The target is a SnoaL-like domain protein from Roseobacteraceae.

Target sequence: MSDAIIQFFAAWGMEDAEARATSIRDSVAPAFHYLDPRTPEPISSFDDLVAYVAMYTQFAPGASAEVRNLSETSGHFRATVAFCMADGQVQMGQYFIECDTDNRPLRLIGFAGLGDPA

Starting nanobody, numbered sequentially along the chain: DVQLVESGGGLVQAGGSLRLSCAASGFTAEVLYEYWGRQAPGKGREWVSGIDGAIDATYYASSVKGRFTISRDNAKNTLYLQMNNLKPEDTALYYCATIAATGPGRLKVYEYWGQGTQVTVSS

In silico complex, binder last:
Amino acid sequence: MSDAIIQFFAAWGMEDAEARATSIRDSVAPAFHYLDPRTPEPISSFDDLVAYVAMYTQFAPGASAEVRNLSETSGHFRATVAFCMADGQVQMGQYFIECDTDNRPLRLIGFAGLGDPA
Amino acid sequence: DVQLVESGGGLVQAGGSLRLSCAASGFTAEVLYEYWGRQAPGKGREWVSGIDGAIDATYYASSVKGRFTISRDNAKNTLYLQMNNLKPEDTALYYCATIAATGPGRLKVYEYWGQGTQVTVSS
Repeated sequence: MSDAIIQFFAAWGMEDAEARATSIRDSVAPAFHYLDPRTPEPISSFDDLVAYVAMYTQFAPGASAEVRNLSETSGHFRATVAFCMADGQVQMGQYFIECDTDNRPLRLIGFAGLGDPA
Repeated sequence: DVQLVESGGGLVQAGGSLRLSCAASGFTAEVLYEYWGRQAPGKGREWVSGIDGAIDATYYASSVKGRFTISRDNAKNTLYLQMNNLKPEDTALYYCATIAATGPGRLKVYEYWGQGTQVTVSS
């Protein structure tokens, strides 16, 4: 299954900058596109993605990200991700992820929360 | 020019309250994260509280959770820290920080800091 998706989010909790950058690069497809509610523009450069994740580790020291559920339809994934803060708070998000033929994330689109029904 | 200006510090007795403000101006980049830090004399910097405005989430260091509240007034472009039940160990220079990203085209991340405002809590 998509170990690359789990590897990508595990990098968000890595304190060692070089290990984090290597883990991100090893997980995403070369032509990736990343979006979440915080990104003003899609991120499609490895250096920019690494810088973006590094900024999270500065903002939320001791935080981590963990894939809690992963569903698949024909190479497209919904990942439910827990962003676990050092203060014990957990912020839930969901990602739509399209993988390439090598099962690496090619498109990652994040949403805040779990999509609370009205 | 990006400018962060803290205010609201002062001398207060233990058990008292203060409200810090951080007025922001000059941003042309997208603000991603905002946080308060503090530095006591002879100590390293300590992260205190942060806000992720994109998802309306707030976070606190364990030493201040339950006593401090971070908030933001978007109309005034001002970050606040309400500090209640102050203790002598809260004595420090308090500063705000903003992490912002530029677009369009290429994401570039910047971190900005204010000069700080002194909080002194007498026992």

All structures and outcomes described here are model predictions, and none comes from an experiment.

The first mutant carries p.Leu32Val/p.Gly103Phe, and it is predicted to bind the target far better than the starting design. The start cannot be placed reliably on the target, whereas the mutant settles into a defined position. Val32 in CDR1 rests against target Arg38 and Met55, and Phe103 in CDR3 lies against target Thr39, Pro40 and Tyr52. An aromatic ring plausibly supplies packing that glycine cannot, but neither edit is tested alone. The mutant becomes the parent, the design on which further edits are made.

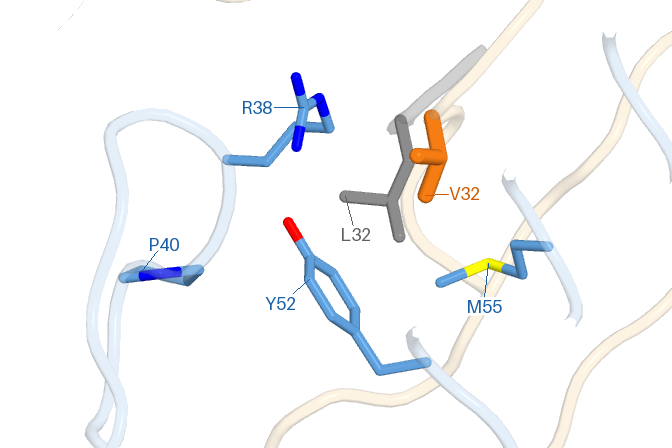
Close-up of p.Leu32Val, with the old side chain in gray, the new one in orange, and target Arg38, Pro40, Tyr52 and Met55 in blue. Only one of the repeated predictions is pictured each time, with dashes for its possible hydrogen bonds; the text follows the consensus of the predictions, so the two can differ.

In the p.Ala100Ser/p.Thr102Ser mutant, predicted recognition of the target is about equal to the parent's. Neither CDR3 position keeps up a contact with the target before or after the edits, which probably explains why exchanging these small side chains matters little. The parent is kept.

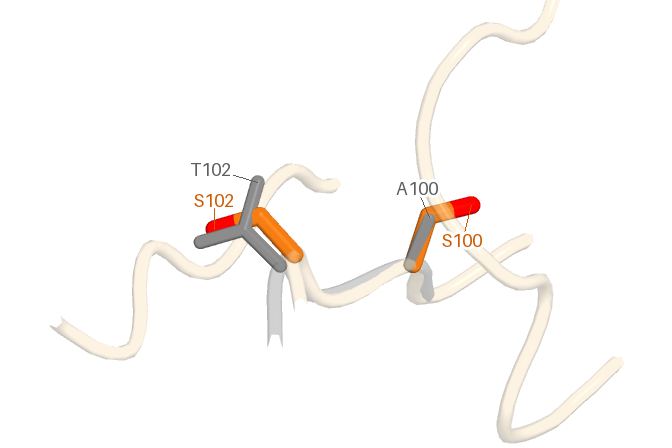
Close-up of p.Ala100Ser/p.Thr102Ser, with no target residue near enough to be drawn.

Upon p.Val109Leu, the complex is expected to form less readily. Val109 in CDR3 touches target Met55, and leucine reaches target Ala51 as well. Elsewhere, binder Trp47 trades target Met85 for Pro61 and binder Asp52 gains packing with target Phe59, while binder Ile55 leaves target Pro37 and binder Tyr60 loses its backbone hydrogen bond to target Gln89. The longer side chain may nudge the whole binder out of its fit. Val109 stays.

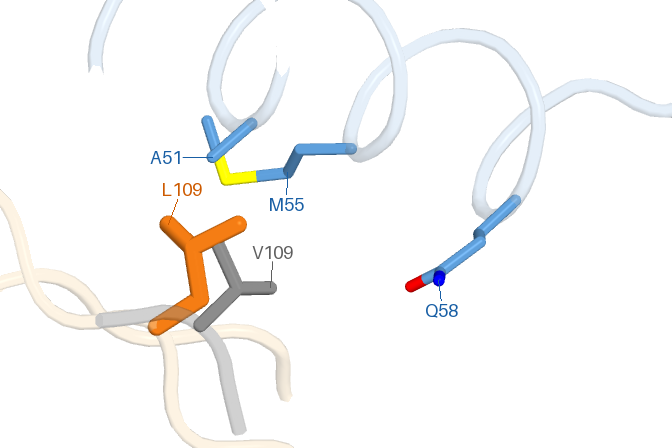
Close-up of p.Val109Leu with target Ala51, Met55 and Gln58.

Next under evaluation is p.Asp52Ser/p.Ala101Leu, and the result is modelled as a far looser binder than the parent. In the parent, Asp52 in CDR2 forms a salt bridge with target Arg38, and Ala101 in CDR3 sits against target Met55. The mutant has no dependable placement at all. Removing the charge pair, crowding the methionine with leucine, or both could be responsible. Neither edit is retained.

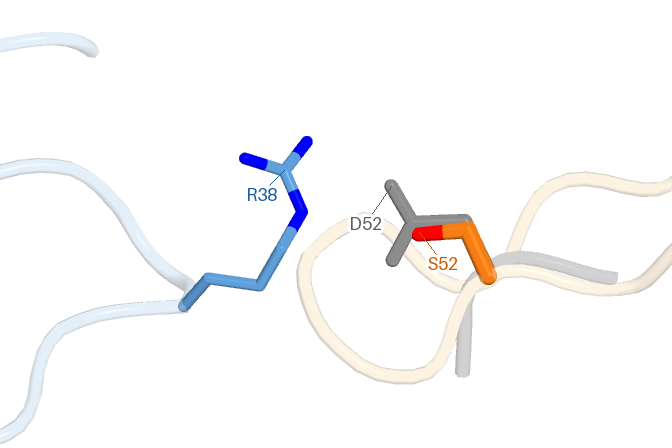
Close-up of p.Asp52Ser with target Arg38, the mutant being laid onto the parent's pose.

Once p.Glu111Tyr is introduced, the nanobody becomes a tighter binder in the prediction. Glu111 in CDR3 has no lasting target contact, while tyrosine leans on Gln58 in a target helix. Binder Tyr35 also gains a hydrogen bond to that glutamine, binder Trp47 picks up target Pro61, and binder Ile55 moves from target Pro37 to Gln91. The ring may help hold the glutamine where it can hydrogen bond. This mutant is the new parent.

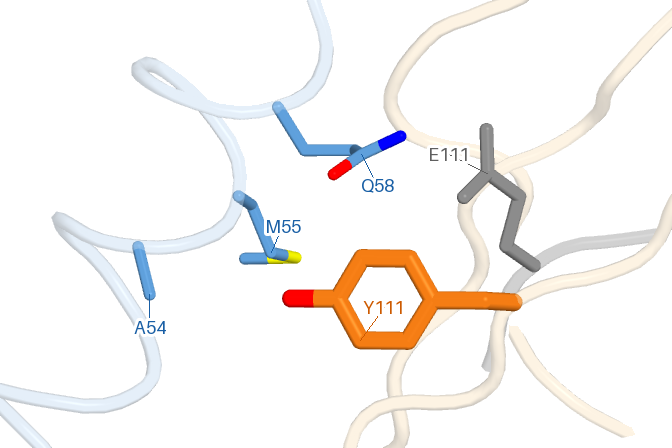
Close-up of p.Glu111Tyr with target Ala54, Met55 and Gln58.

With p.Glu34Met, computed binding to the target drops. Both side chains at this CDR1 position only graze target Phe59, so the direct contacts do not explain the result. The cost may be indirect: binder Ile55 and Tyr59 lose their packing with target Gln91 and Gln89, respectively, and binder Arg106 loses its salt bridge to target Asp47, although binder Lys65 now meets target Gln89. Glu34 is kept.

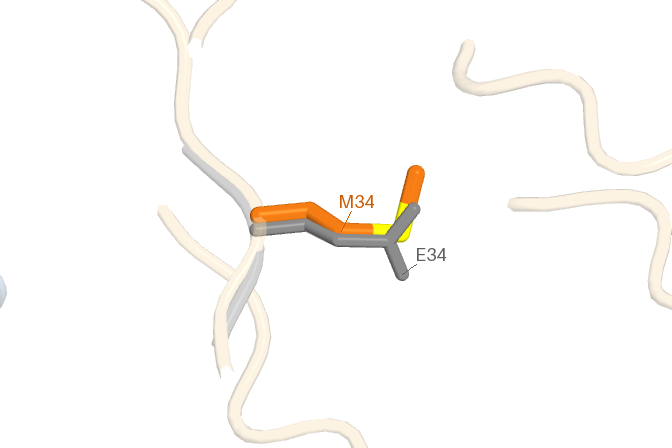
Close-up of p.Glu34Met, with no target residue near enough to be drawn.

The edit p.Arg106Lys leaves the nanobody's predicted binding about the same. Arg106 in CDR3 pairs with target Asp47 and Asp48, and lysine pairs with Asp48 alone. A positive charge beside these acidic residues is preserved, and the bridge to Asp47 appears dispensable. The parent remains unchanged.

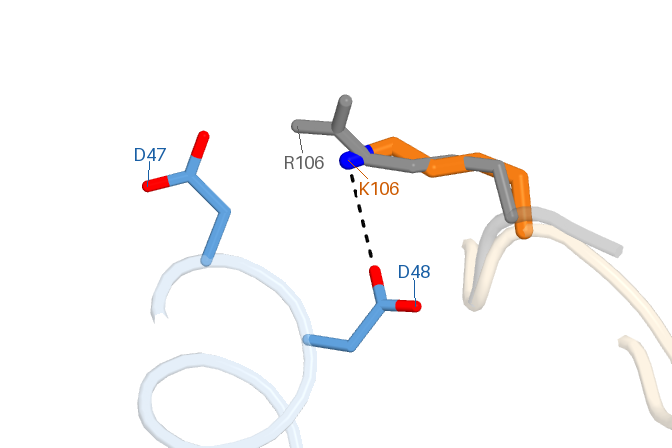
Close-up of p.Arg106Lys with target Asp47 and Asp48.

In the p.Pro104Gly mutant, modelled recognition of the target improves over the parent. This CDR3 residue only brushes target Glu41 in either form, and binder Arg106 gives up its salt bridge to target Asp47, so the contacts do not account for the gain. Glycine allows backbone angles that proline forbids and may let the loop relax next to binder Phe103. The edit is carried forward.

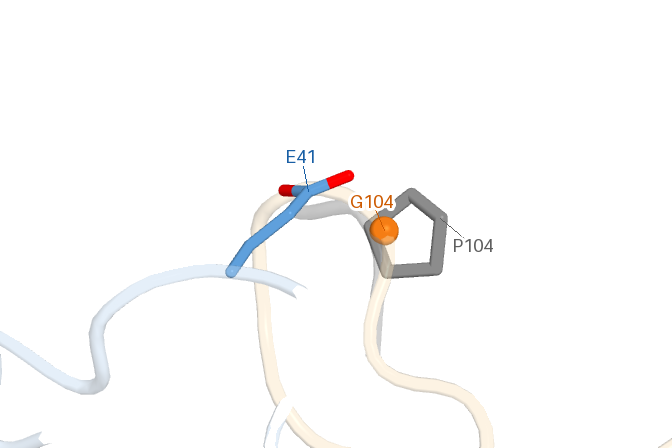
Close-up of p.Pro104Gly with target Glu41.

Upon p.Tyr59Phe, the complex is predicted to form about as readily as before. Either ring at this CDR2 position nestles against target Phe59 and the target strand residues Met85, Gln89 and Gln91. This suggests that the ring does the work and the hydroxyl adds little. The parent keeps its tyrosine.

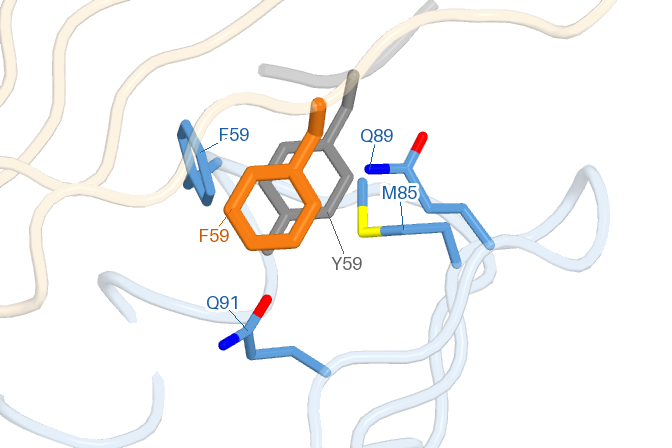
Close-up of binder p.Tyr59Phe with target Phe59, Met85, Gln89 and Gln91.

The pair p.Glu30Arg/p.Thr58Ser is evaluated next, and the resulting nanobody is a tighter predicted binder than the parent. In CDR1, Glu30 hardly reaches target Pro40, whereas arginine lies against it. Binder position 58 in CDR2 stays at the fringe of target Gln89 as either threonine or serine. The long aliphatic stem of arginine may suit the proline ring, but the gain cannot be assigned to one edit. Both enter the parent.

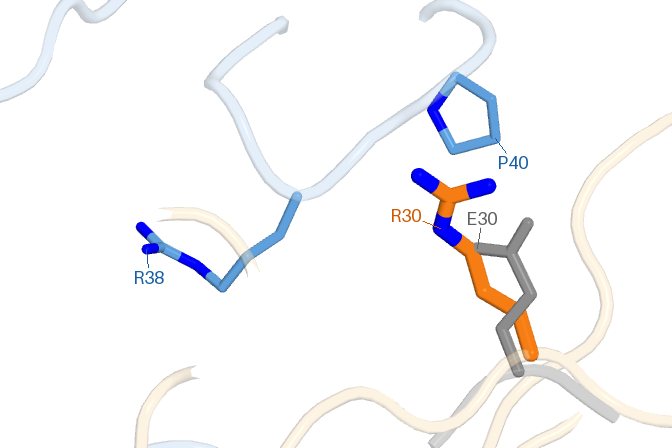
Close-up of p.Glu30Arg with target Arg38 and Pro40.

Once p.Tyr33His is introduced, the nanobody is expected to be a far weaker binder. Tyr33 in CDR1 hydrogen bonds to target Arg38 and fits among target Arg38, Met55, Tyr56 and Phe59. Histidine keeps much of that packing but loses the hydrogen bond and the contact with Tyr56. Its smaller, more polar ring seems unable to span the site between the target's loop and helix. Tyr33 is retained.

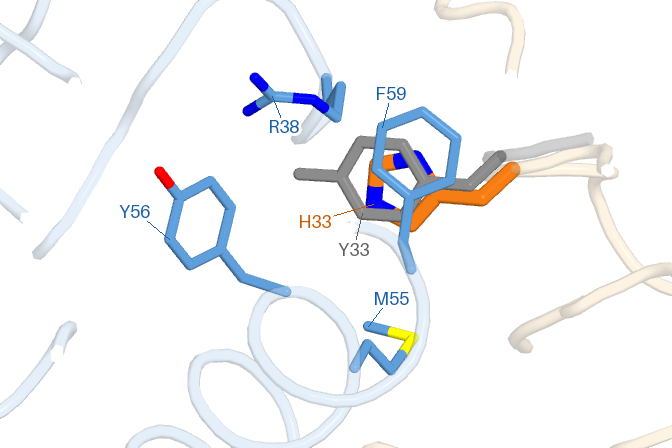
Close-up of p.Tyr33His with target Arg38, Met55, Tyr56 and Phe59.

When p.Ile99Tyr is tried, modelled binding falls. Ile99 in CDR3 contacts target Met55, Gln58 and Phe59, and tyrosine keeps these while adding a hydrogen bond to Gln58. However, binder Tyr35 loses its own bond to that glutamine, binder Ile55 leaves target Gln91, and binder Leu107 shifts from target Ala51 to Ile43. Binder Ala57 and Lys65 gain contacts with target Gln91 and Gln89, respectively. The bulkier ring probably forces a rearrangement that costs more than it returns, and Ile99 stays.

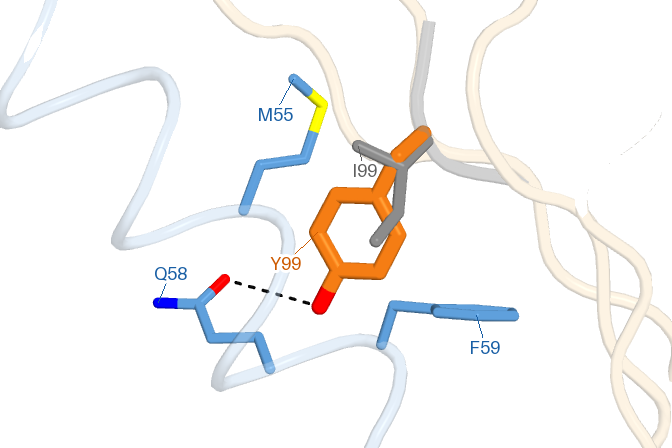
Close-up of p.Ile99Tyr with target Met55, Gln58 and Phe59.

The edit p.Tyr33Val is predicted to make the nanobody bind far worse. Valine touches only target Phe59, giving up the tyrosine's hydrogen bond to target Arg38 and its packing with target Arg38, Met55 and Tyr56. The bond from binder Tyr35 to target Gln58 also disappears. Together with the histidine mutant, this suggests that neither a small ring nor a short hydrophobic group replaces the reach of tyrosine. The edit is dropped.

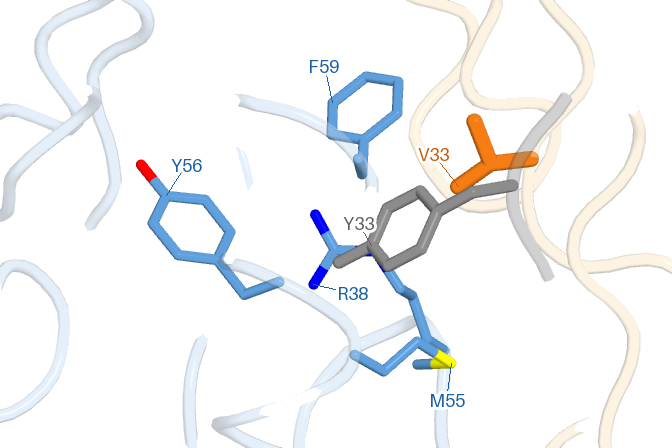
Close-up of p.Tyr33Val with target Arg38, Met55, Tyr56 and Phe59.

In the p.Leu107Arg/p.Tyr111Glu mutant, computed recognition of the target is far poorer than in the parent. Leu107 in CDR3 lies along target Asp48, Ala51 and Tyr52 and makes a backbone hydrogen bond to Asp48. Arginine preserves the Asp48 contacts but exchanges Ala51 and Tyr52 for target Ile43, perhaps because its charge is ill suited to that nonpolar patch. Binder Glu111 scarcely meets target Gln58, and binder Tyr35 loses its bond there. Undoing the earlier gain at position 111 probably contributes, while the share due to arginine is unknown. Neither edit is kept.

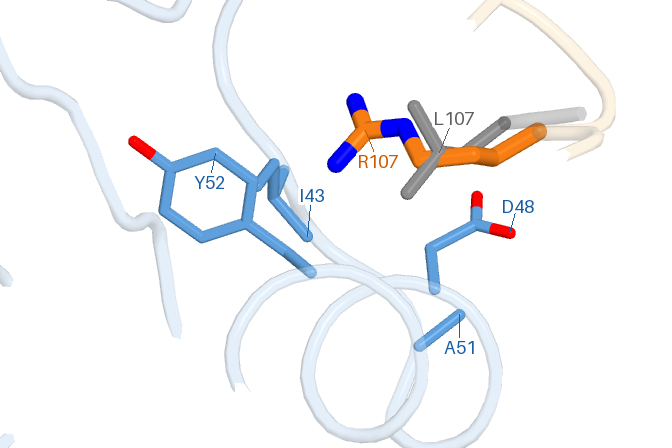
Close-up of p.Leu107Arg with target Ile43, Asp48, Ala51 and Tyr52.

Upon p.Tyr59Asp, the complex is expected to form far less readily. Aspartate makes a hydrogen bond to target Gln89 but forfeits the ring's packing with target Phe59, Met85, Gln89 and Gln91, and it brings a negative charge close to target Asp87. Binder Ile55 also parts from target Gln91. Since phenylalanine is tolerated here, loss of the ring and charge repulsion are the likely causes. The parent stands.

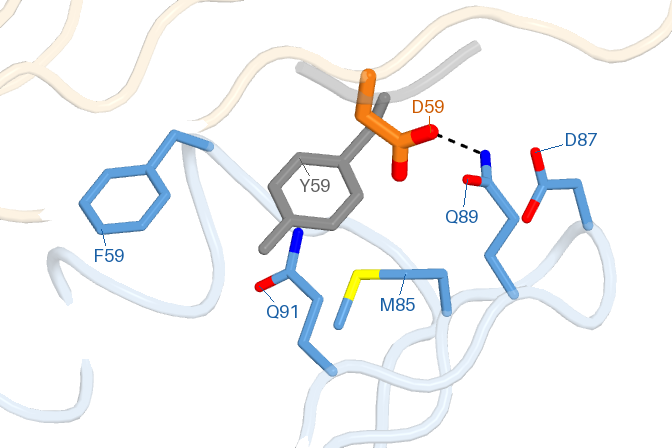
Close-up of p.Tyr59Asp with target Phe59, Met85, Asp87, Gln89 and Gln91.

The best design overall carries p.Glu30Arg/p.Leu32Val/p.Thr58Ser/p.Gly103Phe/p.Pro104Gly/p.Glu111Tyr. It is predicted to bind far better than the start, and its interface is modelled with confidence.

Final sequence: DVQLVESGGGLVQAGGSLRLSCAASGFTARVVYEYWGRQAPGKGREWVSGIDGAIDASYYASSVKGRFTISRDNAKNTLYLQMNNLKPEDTALYYCATIAATFGGRLKVYYYWGQGTQVTVSS

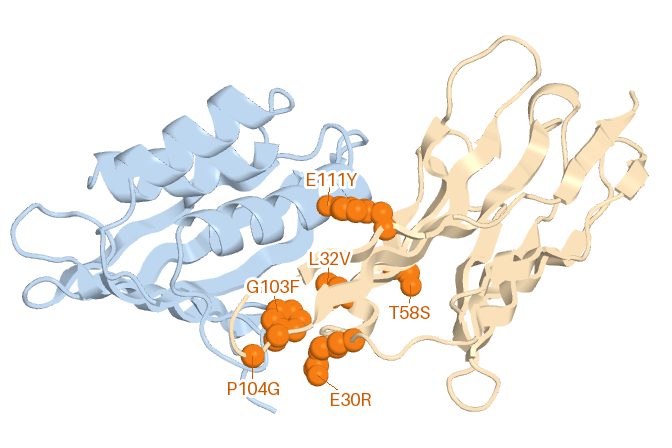
The whole final complex, with the target in pale blue, the binder in pale orange, and the side chains that differ from the start as orange spheres.

The predictions favor a binder that covers the target's helical face around Met55, Gln58 and Phe59 with aromatic and compact hydrophobic side chains. Binder position 33 is best served by tyrosine, which reaches both this face and target Arg38, with binder Val32 packing nearby and Asp52 offering the arginine a counter-charge. Isoleucine at 99 and valine at 109 fit the helix, and tyrosines at 111 and 35 engage target Gln58. Toward the target's strands, binder position 59 calls for an aromatic ring, either tyrosine or phenylalanine.

On the other flank, the favored design places Phe103 and Arg30 against target Pro40 and Leu107 against target Ala51 and Tyr52, although these residues, like Val32 and Asp52, are tested only in paired edits. Glycine is preferred to proline at binder position 104, where the final model shows a backbone hydrogen bond to target Glu41. Serines at binder positions 100 and 102 and lysine at 106 are tolerated.

The predictions disfavor shortening binder Tyr33, enlarging Ile99 or Val109, replacing Glu34 with methionine, and putting an acid at binder position 59 beside target Asp87. They also disfavor the pairs p.Asp52Ser/p.Ala101Leu and p.Leu107Arg/p.Tyr111Glu. An extra contact at the edited residue is not enough to improve predicted binding, and it has to be weighed against what shifts across the rest of the interface.